The target is an anti-sigma-factor antagonist from unclassified Gammaproteobacteria, and the sequence shown may be one domain of it.

Target sequence: MNRIRVKNDGNKISIAIQGDFTFDLNREFRETYQSCPAGAQFEIDLRQSDYMDSAGLGMLLQLRDYAGGDSARVTITGANETIRSVLEVANFHKLFTIR

Starting binder, an 80-residue minibinder: MRSRRERMREYLLEAYGVLRIFYRYAERRIEELRKELERAGSGDRERRRELRRQIRISKALLRNARKEIREIEARLEALQ

All the structures and binding effects described here are computed predictions; none has been measured.

## Trial 1: Ala15 to Ile

Say we engineered the swap Ala15 to Ile into the binder. Gain, loss, or no real change in binding?

Prediction: Loss. The Ile15 variant ranks worse than the starting binder, which stays as the working design. Position 15 is on the binder's first helix, where the small Ala15 side chain rests against the target's Phe23. Ile15 touches the same Phe23 and nothing new. The contacts therefore don't explain the drop. One possible reading is that the larger, branched side chain is harder to accommodate here.

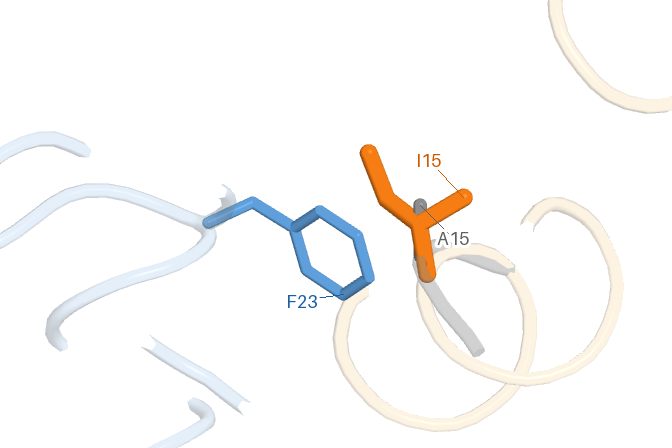
Ala15 to Ile beside the target's Phe23, with the old side chain in gray, the new one in orange and the target in blue. Here and below, any dashes link polar atoms that lie close in one sampled model; the description keeps to bonds found in a majority of the models.

## Trial 2: Glu14 to Arg with Leu19 to Ile

If you have time, could you check for me whether Glu14 to Arg plus Leu19 to Ile gives the target a stronger partner than the working design?

Prediction: No, a weaker one. The pair ranks worse and is dropped. Both residues are on the first helix. Glu14 forms salt bridges with the target's Arg27 and Arg30 and also touches Phe23. Arg14 still reaches Phe23, but now places a positive charge close to Arg30. The binder's Glu10 loses its salt bridge with Arg27 as well. At the other position, Leu19 lies against Ser54 and Ala55, while Ile19 keeps only Ala55. The likeliest reason is charge repulsion at position 14, though the two swaps were not separated.

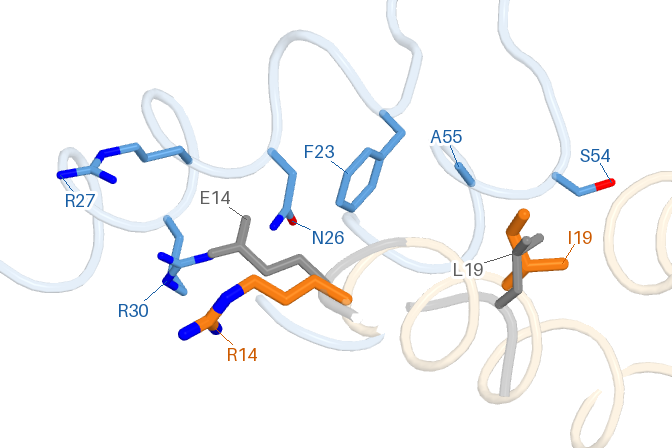
Glu14 to Arg and Leu19 to Ile, shown with the target's Phe23, Asn26, Arg27, Arg30, Ser54 and Ala55.

## Trial 3: Leu19 to Met

Would the Leu19 to Met variant be a stronger or a weaker candidate for binding the target?

Prediction: Neither; it seems equivalent. Met19 ranks about the same as Leu19, and the working design is left unchanged. Leu19 sits on the first helix against the target's Ser54 and Ala55. Met19 keeps the contact with Ala55 and gives up the one with Ser54. Met and Leu are both hydrophobic and similar in size, which may be why the exchange costs so little.

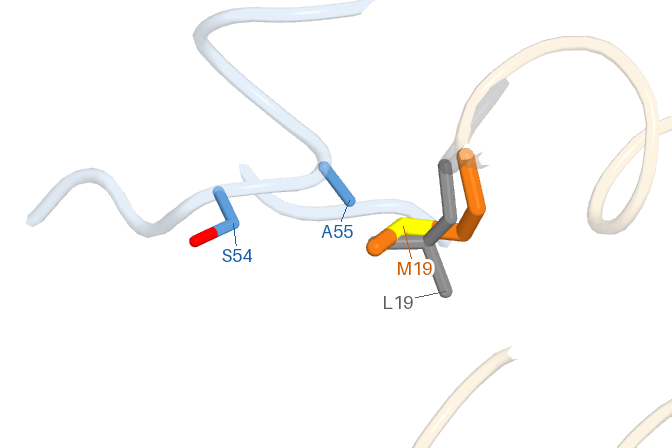
Leu19 to Met, next to the target's Ser54 and Ala55.

## Trial 4: Ile21 to Phe

Say we engineered Ile21 to Phe into the binder. Gain, loss, or no real change in binding?

Prediction: Loss. Phe21 ranks worse, so the working design keeps Ile21. This first-helix residue rests on the target's Leu61 and Gln62, and Phe21 meets exactly the same two residues. The contact pattern gives no reason for the loss. Phe is bulkier and flatter than Ile, so a poorer fit in the same space is plausible, but that is only an inference.

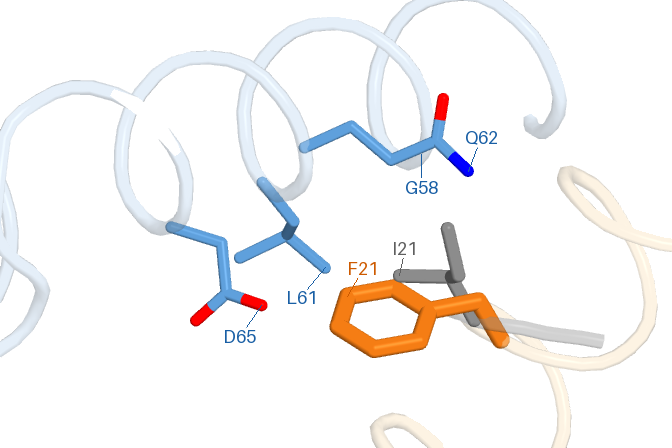
Ile21 to Phe, with the target's Gly58, Leu61, Gln62 and Asp65.

## Trial 5: Glu14 to Asp

Could you check for me whether Glu14 to Asp gives the target a stronger partner than the working design?

Prediction: No, an equivalent one. Asp14 ranks about the same, and Glu14 stays. Asp carries the same negative charge on a side chain one carbon shorter. It keeps the salt bridge with the target's Arg30 but loses the one with Arg27 and the contact with Phe23. In exchange it touches and hydrogen-bonds to Asn26. The binder's Val18 also loses its contact with Phe23. Keeping an acid near the arginines may be what holds the ranking steady.

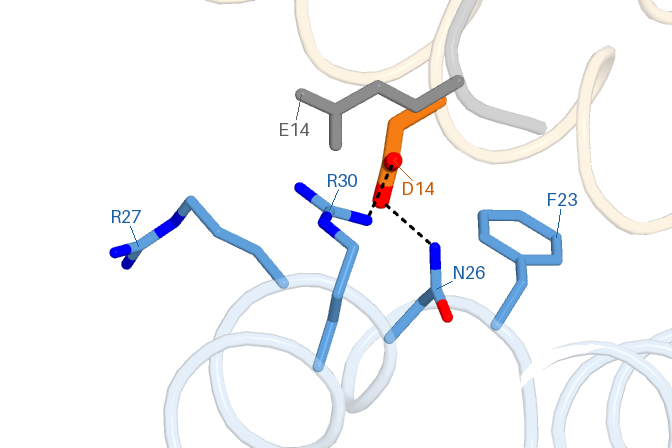
Glu14 to Asp, facing the target's Phe23, Asn26, Arg27 and Arg30.

## Trial 6: Ala15 to Ile with Val18 to Ile

Would a variant with both Ala15 to Ile and Val18 to Ile be a stronger or a weaker candidate for binding the target?

Prediction: Weaker, it seems. The pair ranks worse, and neither swap is carried forward. Ile15 touches the target's Phe23, just as Ala15 does. Val18, one turn further along the first helix, contacts Phe23, Ala55, Gly58 and Met59; Ile18 keeps all of these and adds Asn26. Elsewhere, the binder's Arg29 gains a contact with Lys94, while Phe22 loses Ser54. More contact does not bring a better ranking here. Ile15 also ranked worse when tried alone, so it may account for the loss, and the effect of Ile18 stays unresolved.

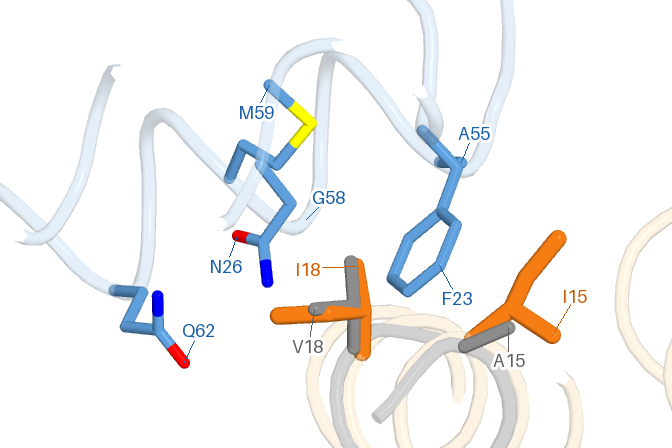
Ala15 to Ile and Val18 to Ile, with the target's Phe23, Asn26, Ala55, Gly58, Met59 and Gln62.

## Trial 7: Tyr25 to Leu

Say we engineered Tyr25 to Leu into the binder. Gain, loss, or no real change in binding?

Prediction: Loss, and a large one. Leu25 ranks far worse, so Tyr25 remains. Tyr25 sits towards the end of the first helix, against the target's Leu61, Phe92 and Leu95, and its side chain hydrogen-bonds to the backbone of Ala90. The model cannot place Leu25 with confidence, so its new contacts are unknown. What is certain is that a leucine side chain has neither an aromatic ring nor a hydroxyl, so it cannot replace that hydrogen bond. This is a likely part of the cost.

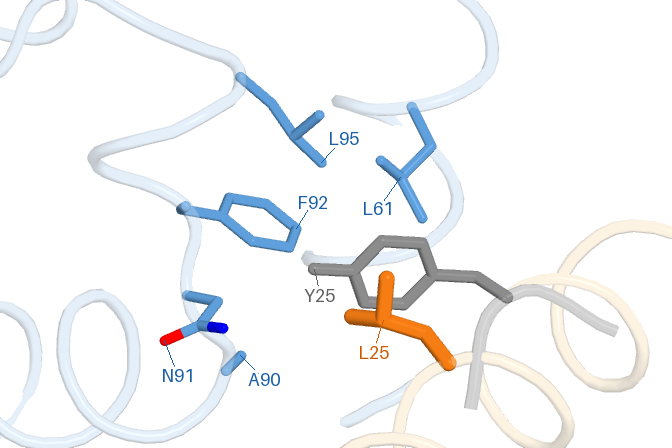
Tyr25 to Leu, near the target's Leu61, Ala90, Asn91, Phe92 and Leu95.

## Trial 8: Val18 to Ser

Could you check for me whether Val18 to Ser gives the target a stronger partner than the working design?

Prediction: No, a weaker one. Ser18 ranks worse, and Val18 is retained. Val18 lies against the target's Phe23, Ala55, Gly58 and Met59. Ser18 keeps Ala55 and Gly58, loses Phe23 and Met59, and picks up a hydrogen bond to Asn26. The binder's Glu14 also loses its contact with Phe23. The probable reason is that a small polar side chain gives up hydrophobic contact that one new hydrogen bond does not repay.

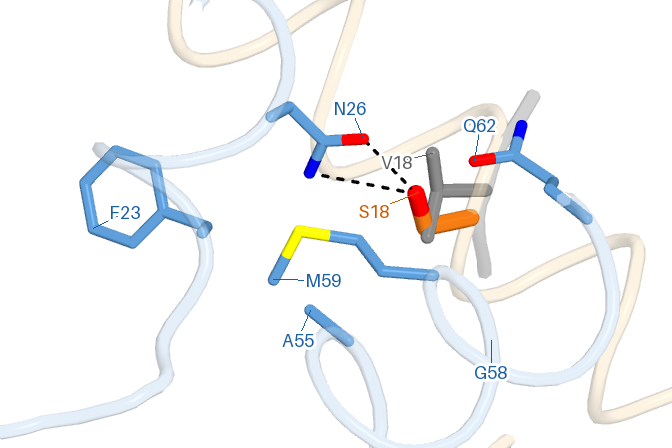
Val18 to Ser, with the target's Phe23, Asn26, Ala55, Gly58, Met59 and Gln62.

## Trial 9: Glu10 to Arg with Glu14 to Tyr

Would a variant with Glu10 to Arg and Glu14 to Tyr be a stronger or a weaker candidate for binding the target?

Prediction: Weaker, it seems, and by a wide margin. The pair ranks far worse and is dropped. In the working design, these two first-helix acids face the target's arginines: Glu10 pairs with Arg27, and Glu14 with both Arg27 and Arg30. Neither new side chain has a reliable modelled position, so their contacts cannot be read. The swaps do remove both negative charges and add a positive one, which is a poor match for an arginine-rich patch. The trial cannot say which of the two costs more.

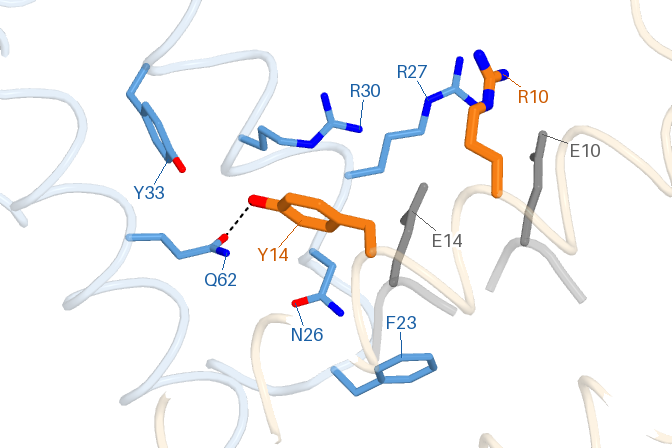
Glu10 to Arg and Glu14 to Tyr, with the target's Phe23, Asn26, Arg27, Arg30, Tyr33 and Gln62.

## Trial 10: Glu68 to Gln

Say we engineered Glu68 to Gln into the binder. Gain, loss, or no real change in binding?

Prediction: Gain. Gln68 ranks better, and it is carried forward into the working design. Position 68 is on the second helix, where Glu68 makes only marginal contact with the target's Ser54. Gln68 hydrogen-bonds to Asp53. Nearby, the binder's Leu61 gains contact with Leu57, and the side chain of Asn64 gains a hydrogen bond to the backbone of Ser54, while Val18 loses Phe23. A plausible reason is charge: a neutral amide suits the acidic Asp53 better than a second acid does.

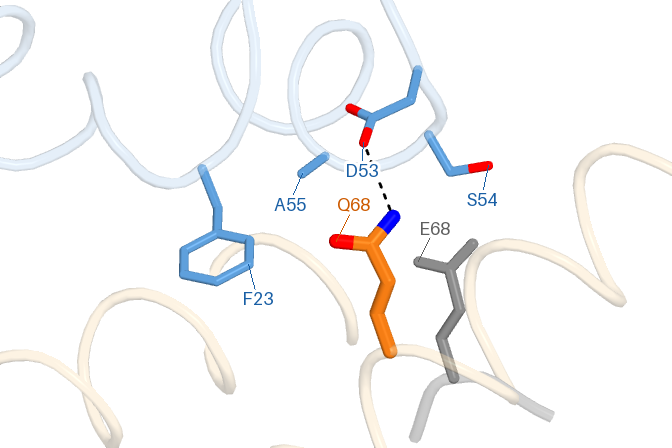
Glu68 to Gln, with the target's Phe23, Asp53, Ser54 and Ala55.

## Trial 11: Tyr11 to Phe with Glu14 to Leu

Could you check for me whether Tyr11 to Phe plus Glu14 to Leu gives the target a stronger partner than the working design, which now has Gln68?

Prediction: No, a much weaker one. The pair ranks far worse, and the working design keeps Tyr11 and Glu14. Tyr11 touches the target's Phe23; Phe11 does too and adds Asp24. Glu14, which now bridges to Arg27, becomes a leucine that leans on Arg30, with its backbone hydrogen-bonded to Asn26. Losing the negative charge beside the arginines is the likelier problem, but this trial does not isolate it.

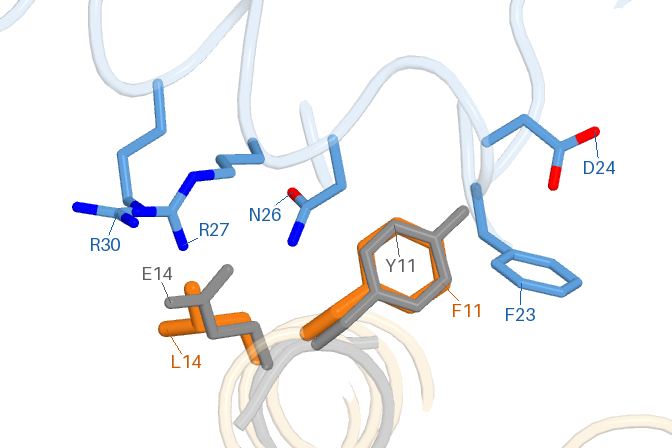
Tyr11 to Phe and Glu14 to Leu, with the target's Phe23, Asp24, Asn26, Arg27 and Arg30.

## Trial 12: Val18 to Ser with Leu19 to Ile

Would a variant with Val18 to Ser and Leu19 to Ile be a stronger or a weaker candidate for binding the target?

Prediction: Weaker, it seems, and far so. Both swaps are dropped. Val18 rests on the target's Ala55, Gly58 and Met59. Ser18 leaves all three and hydrogen-bonds to Asn26 and Gln62 instead. Ile19 touches Ala55, as Leu19 does. On the second helix, Leu61 loses its contact with Leu57, and Asn64 its hydrogen bond to the backbone of Ser54. Ser18 ranked worse alone in the starting binder, so lost hydrophobic contact probably contributes. The share due to Ile19 is unknown.

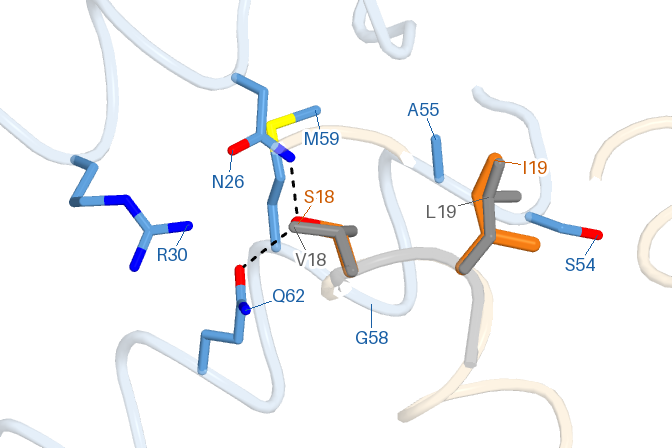
Val18 to Ser and Leu19 to Ile, with the target's Asn26, Arg30, Ser54, Ala55, Gly58, Met59 and Gln62.

## Trial 13: Glu14 to Arg with Arg75 to Lys

Say we engineered Glu14 to Arg and Arg75 to Lys into the binder. Gain, loss, or no real change in binding?

Prediction: Loss, a large one. The working design is unchanged. Glu14 gives up its salt bridge with the target's Arg27, and Arg14 ends up against Arg30, like charge beside like charge. Arg75, on the second helix, only grazes Phe23, and Lys75 has no steady contact with the target. Repulsion at position 14 is the simplest inference, although the two swaps came together.

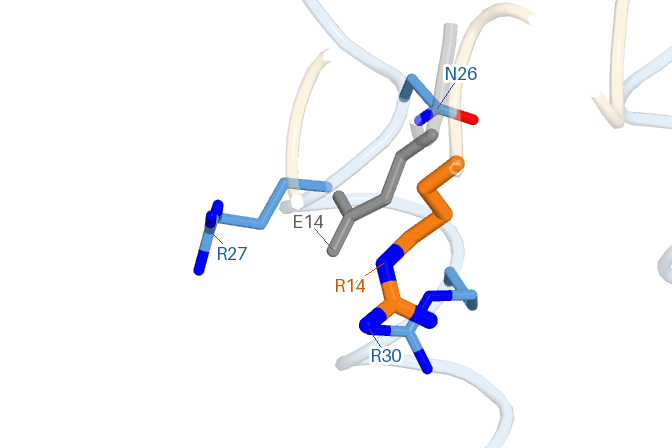
Glu14 to Arg, with the target's Asn26, Arg27 and Arg30.

## Trial 14: Ala65 to Gln

Could you check for me whether Ala65 to Gln gives the target a stronger partner than the working design?

Prediction: No, a much weaker one. Gln65 ranks far worse, and Ala65 stays. On the second helix, Ala65 comes only marginally near the target's Ser54, whereas Gln65 makes full contact with it. Other binder contacts shift: Val18 gains Phe23 and Phe22 gains Ala90, but Leu61 loses both its backbone hydrogen bond to Ser54 and its contact with Leu57. Arg29 loses its side-chain hydrogen bond to the backbone of Val89. Perhaps the longer side chain crowds the space and disturbs its neighbors.

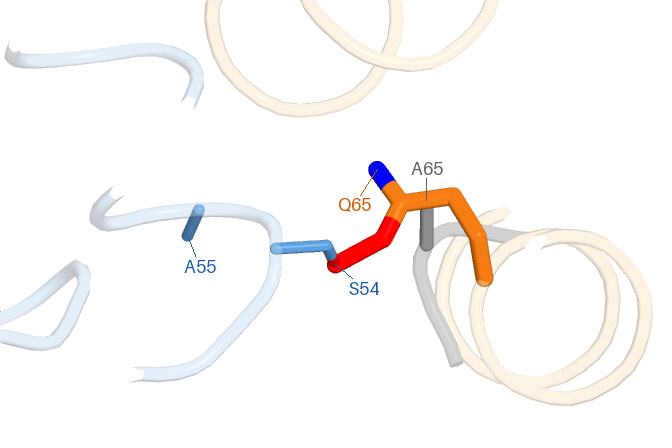
Ala65 to Gln, with the target's Ser54 and Ala55.

## Trial 15: Tyr25 to Trp

Would the Tyr25 to Trp variant be a stronger or a weaker candidate for binding the target?

Prediction: Weaker, it seems. Trp25 ranks worse, and Tyr25 stays in the working design. Trp25 remains against the target's Leu61, Phe92 and Leu95, and still hydrogen-bonds to the backbone of Ala90, but it no longer rests on Ala90 itself. That is a small change in contacts for a plain loss in ranking. The greater bulk of tryptophan may fit less well.

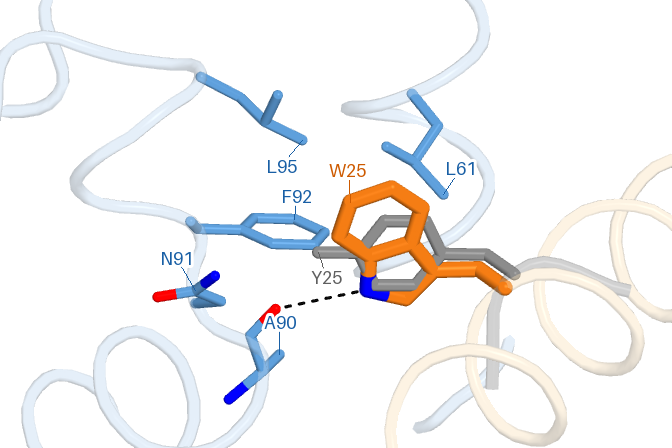
Tyr25 to Trp, with the target's Leu61, Ala90, Asn91, Phe92 and Leu95.

## Trial 16: Tyr11 to Phe with Phe22 to Ser

Say we engineered Tyr11 to Phe and Phe22 to Ser into the binder. Gain, loss, or no real change in binding?

Prediction: Gain, a large one. The pair ranks far better, and both swaps join Gln68 in the working design. Phe11 keeps the target's Phe23 and adds Asp24 and Arg27. Phe22 lies against Ser54 and Leu57; Ser22 gives up Leu57, stays on Ser54, and its side chain hydrogen-bonds to the backbone of Ser54 and Gly58. The binder's Asn64 also gains contact with Ser54. A small polar side chain may suit the exposed backbone groups here, but the trial does not show how the gain divides between the swaps.

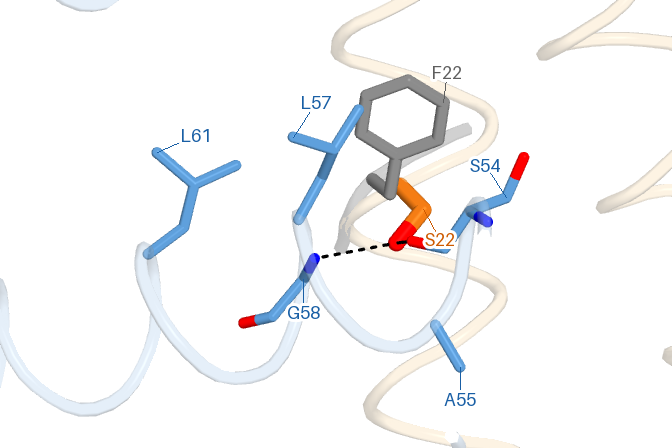
Phe22 to Ser, with the target's Ser54, Ala55, Leu57, Gly58 and Leu61.

## Trial 17: Arg29 to His

Could you check for me whether Arg29 to His gives the target a stronger partner than the working design?

Prediction: No, a much weaker one. His29 ranks far worse, and Arg29 is kept. Near the end of the first helix, Arg29 touches the target's Asn91, and its side chain hydrogen-bonds to the backbone of Val89. His29 retains both and adds Ala90, so its own contacts do not explain the loss. Changes elsewhere in the binder might: Phe11 loses Arg27, Ser22 loses its contact with Ser54, and Gln54 loses Val89.

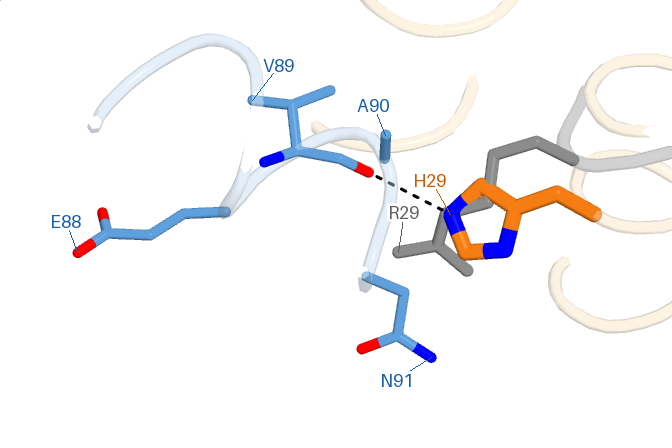
Arg29 to His, with the target's Glu88, Val89, Ala90 and Asn91.

## The best design

The overall best is the working design from trial 16, which carries Tyr11 to Phe, Phe22 to Ser and Glu68 to Gln. It is predicted to be far better than the starting binder, with a confidently modelled interface.

Final binder: MRSRRERMREFLLEAYGVLRISYRYAERRIEELRKELERAGSGDRERRRELRRQIRISKALLRNARKQIREIEARLEALQ

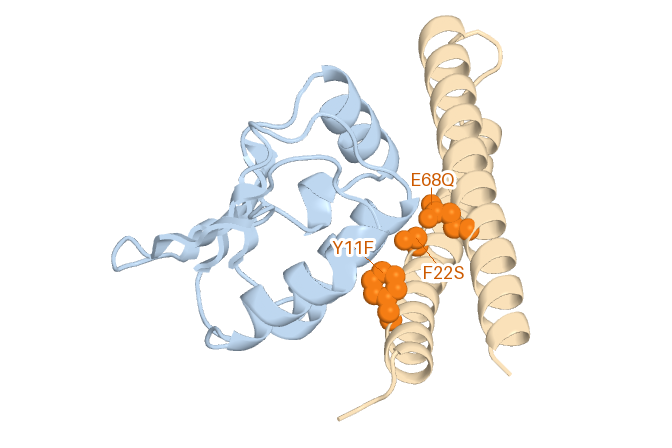
The whole final complex, target in pale blue and binder in pale orange, with the side chains that differ from the start as orange spheres.

## What this target wants from a binder

The predictions favor an acid at position 14, facing the target's Arg27 and Arg30. Glu and Asp rank alike there, while every variant with Arg, Tyr or Leu falls, though always alongside a second swap. At position 25 they favor Tyr, which combines an aromatic ring with a hydrogen bond to the backbone of Ala90; Leu does far worse and Trp worse.

Between these, the first helix needs modest hydrophobic side chains. Val18 is preferred to Ser, Ile21 to Phe, and Leu19 or Met19 serve equally well. Ala15 should stay small. Near Ser54 and Gly58, Ser22 looks favorable, as does Phe11 near Phe23, but that evidence comes from a paired swap.

On the second helix, the predictions favor a neutral Gln68 by Asp53 and a small Ala65 by Ser54. Arg29 is best left alone, for reasons the contacts leave open. The things to avoid are positive charge near the target's arginines and added bulk where the fit is already close.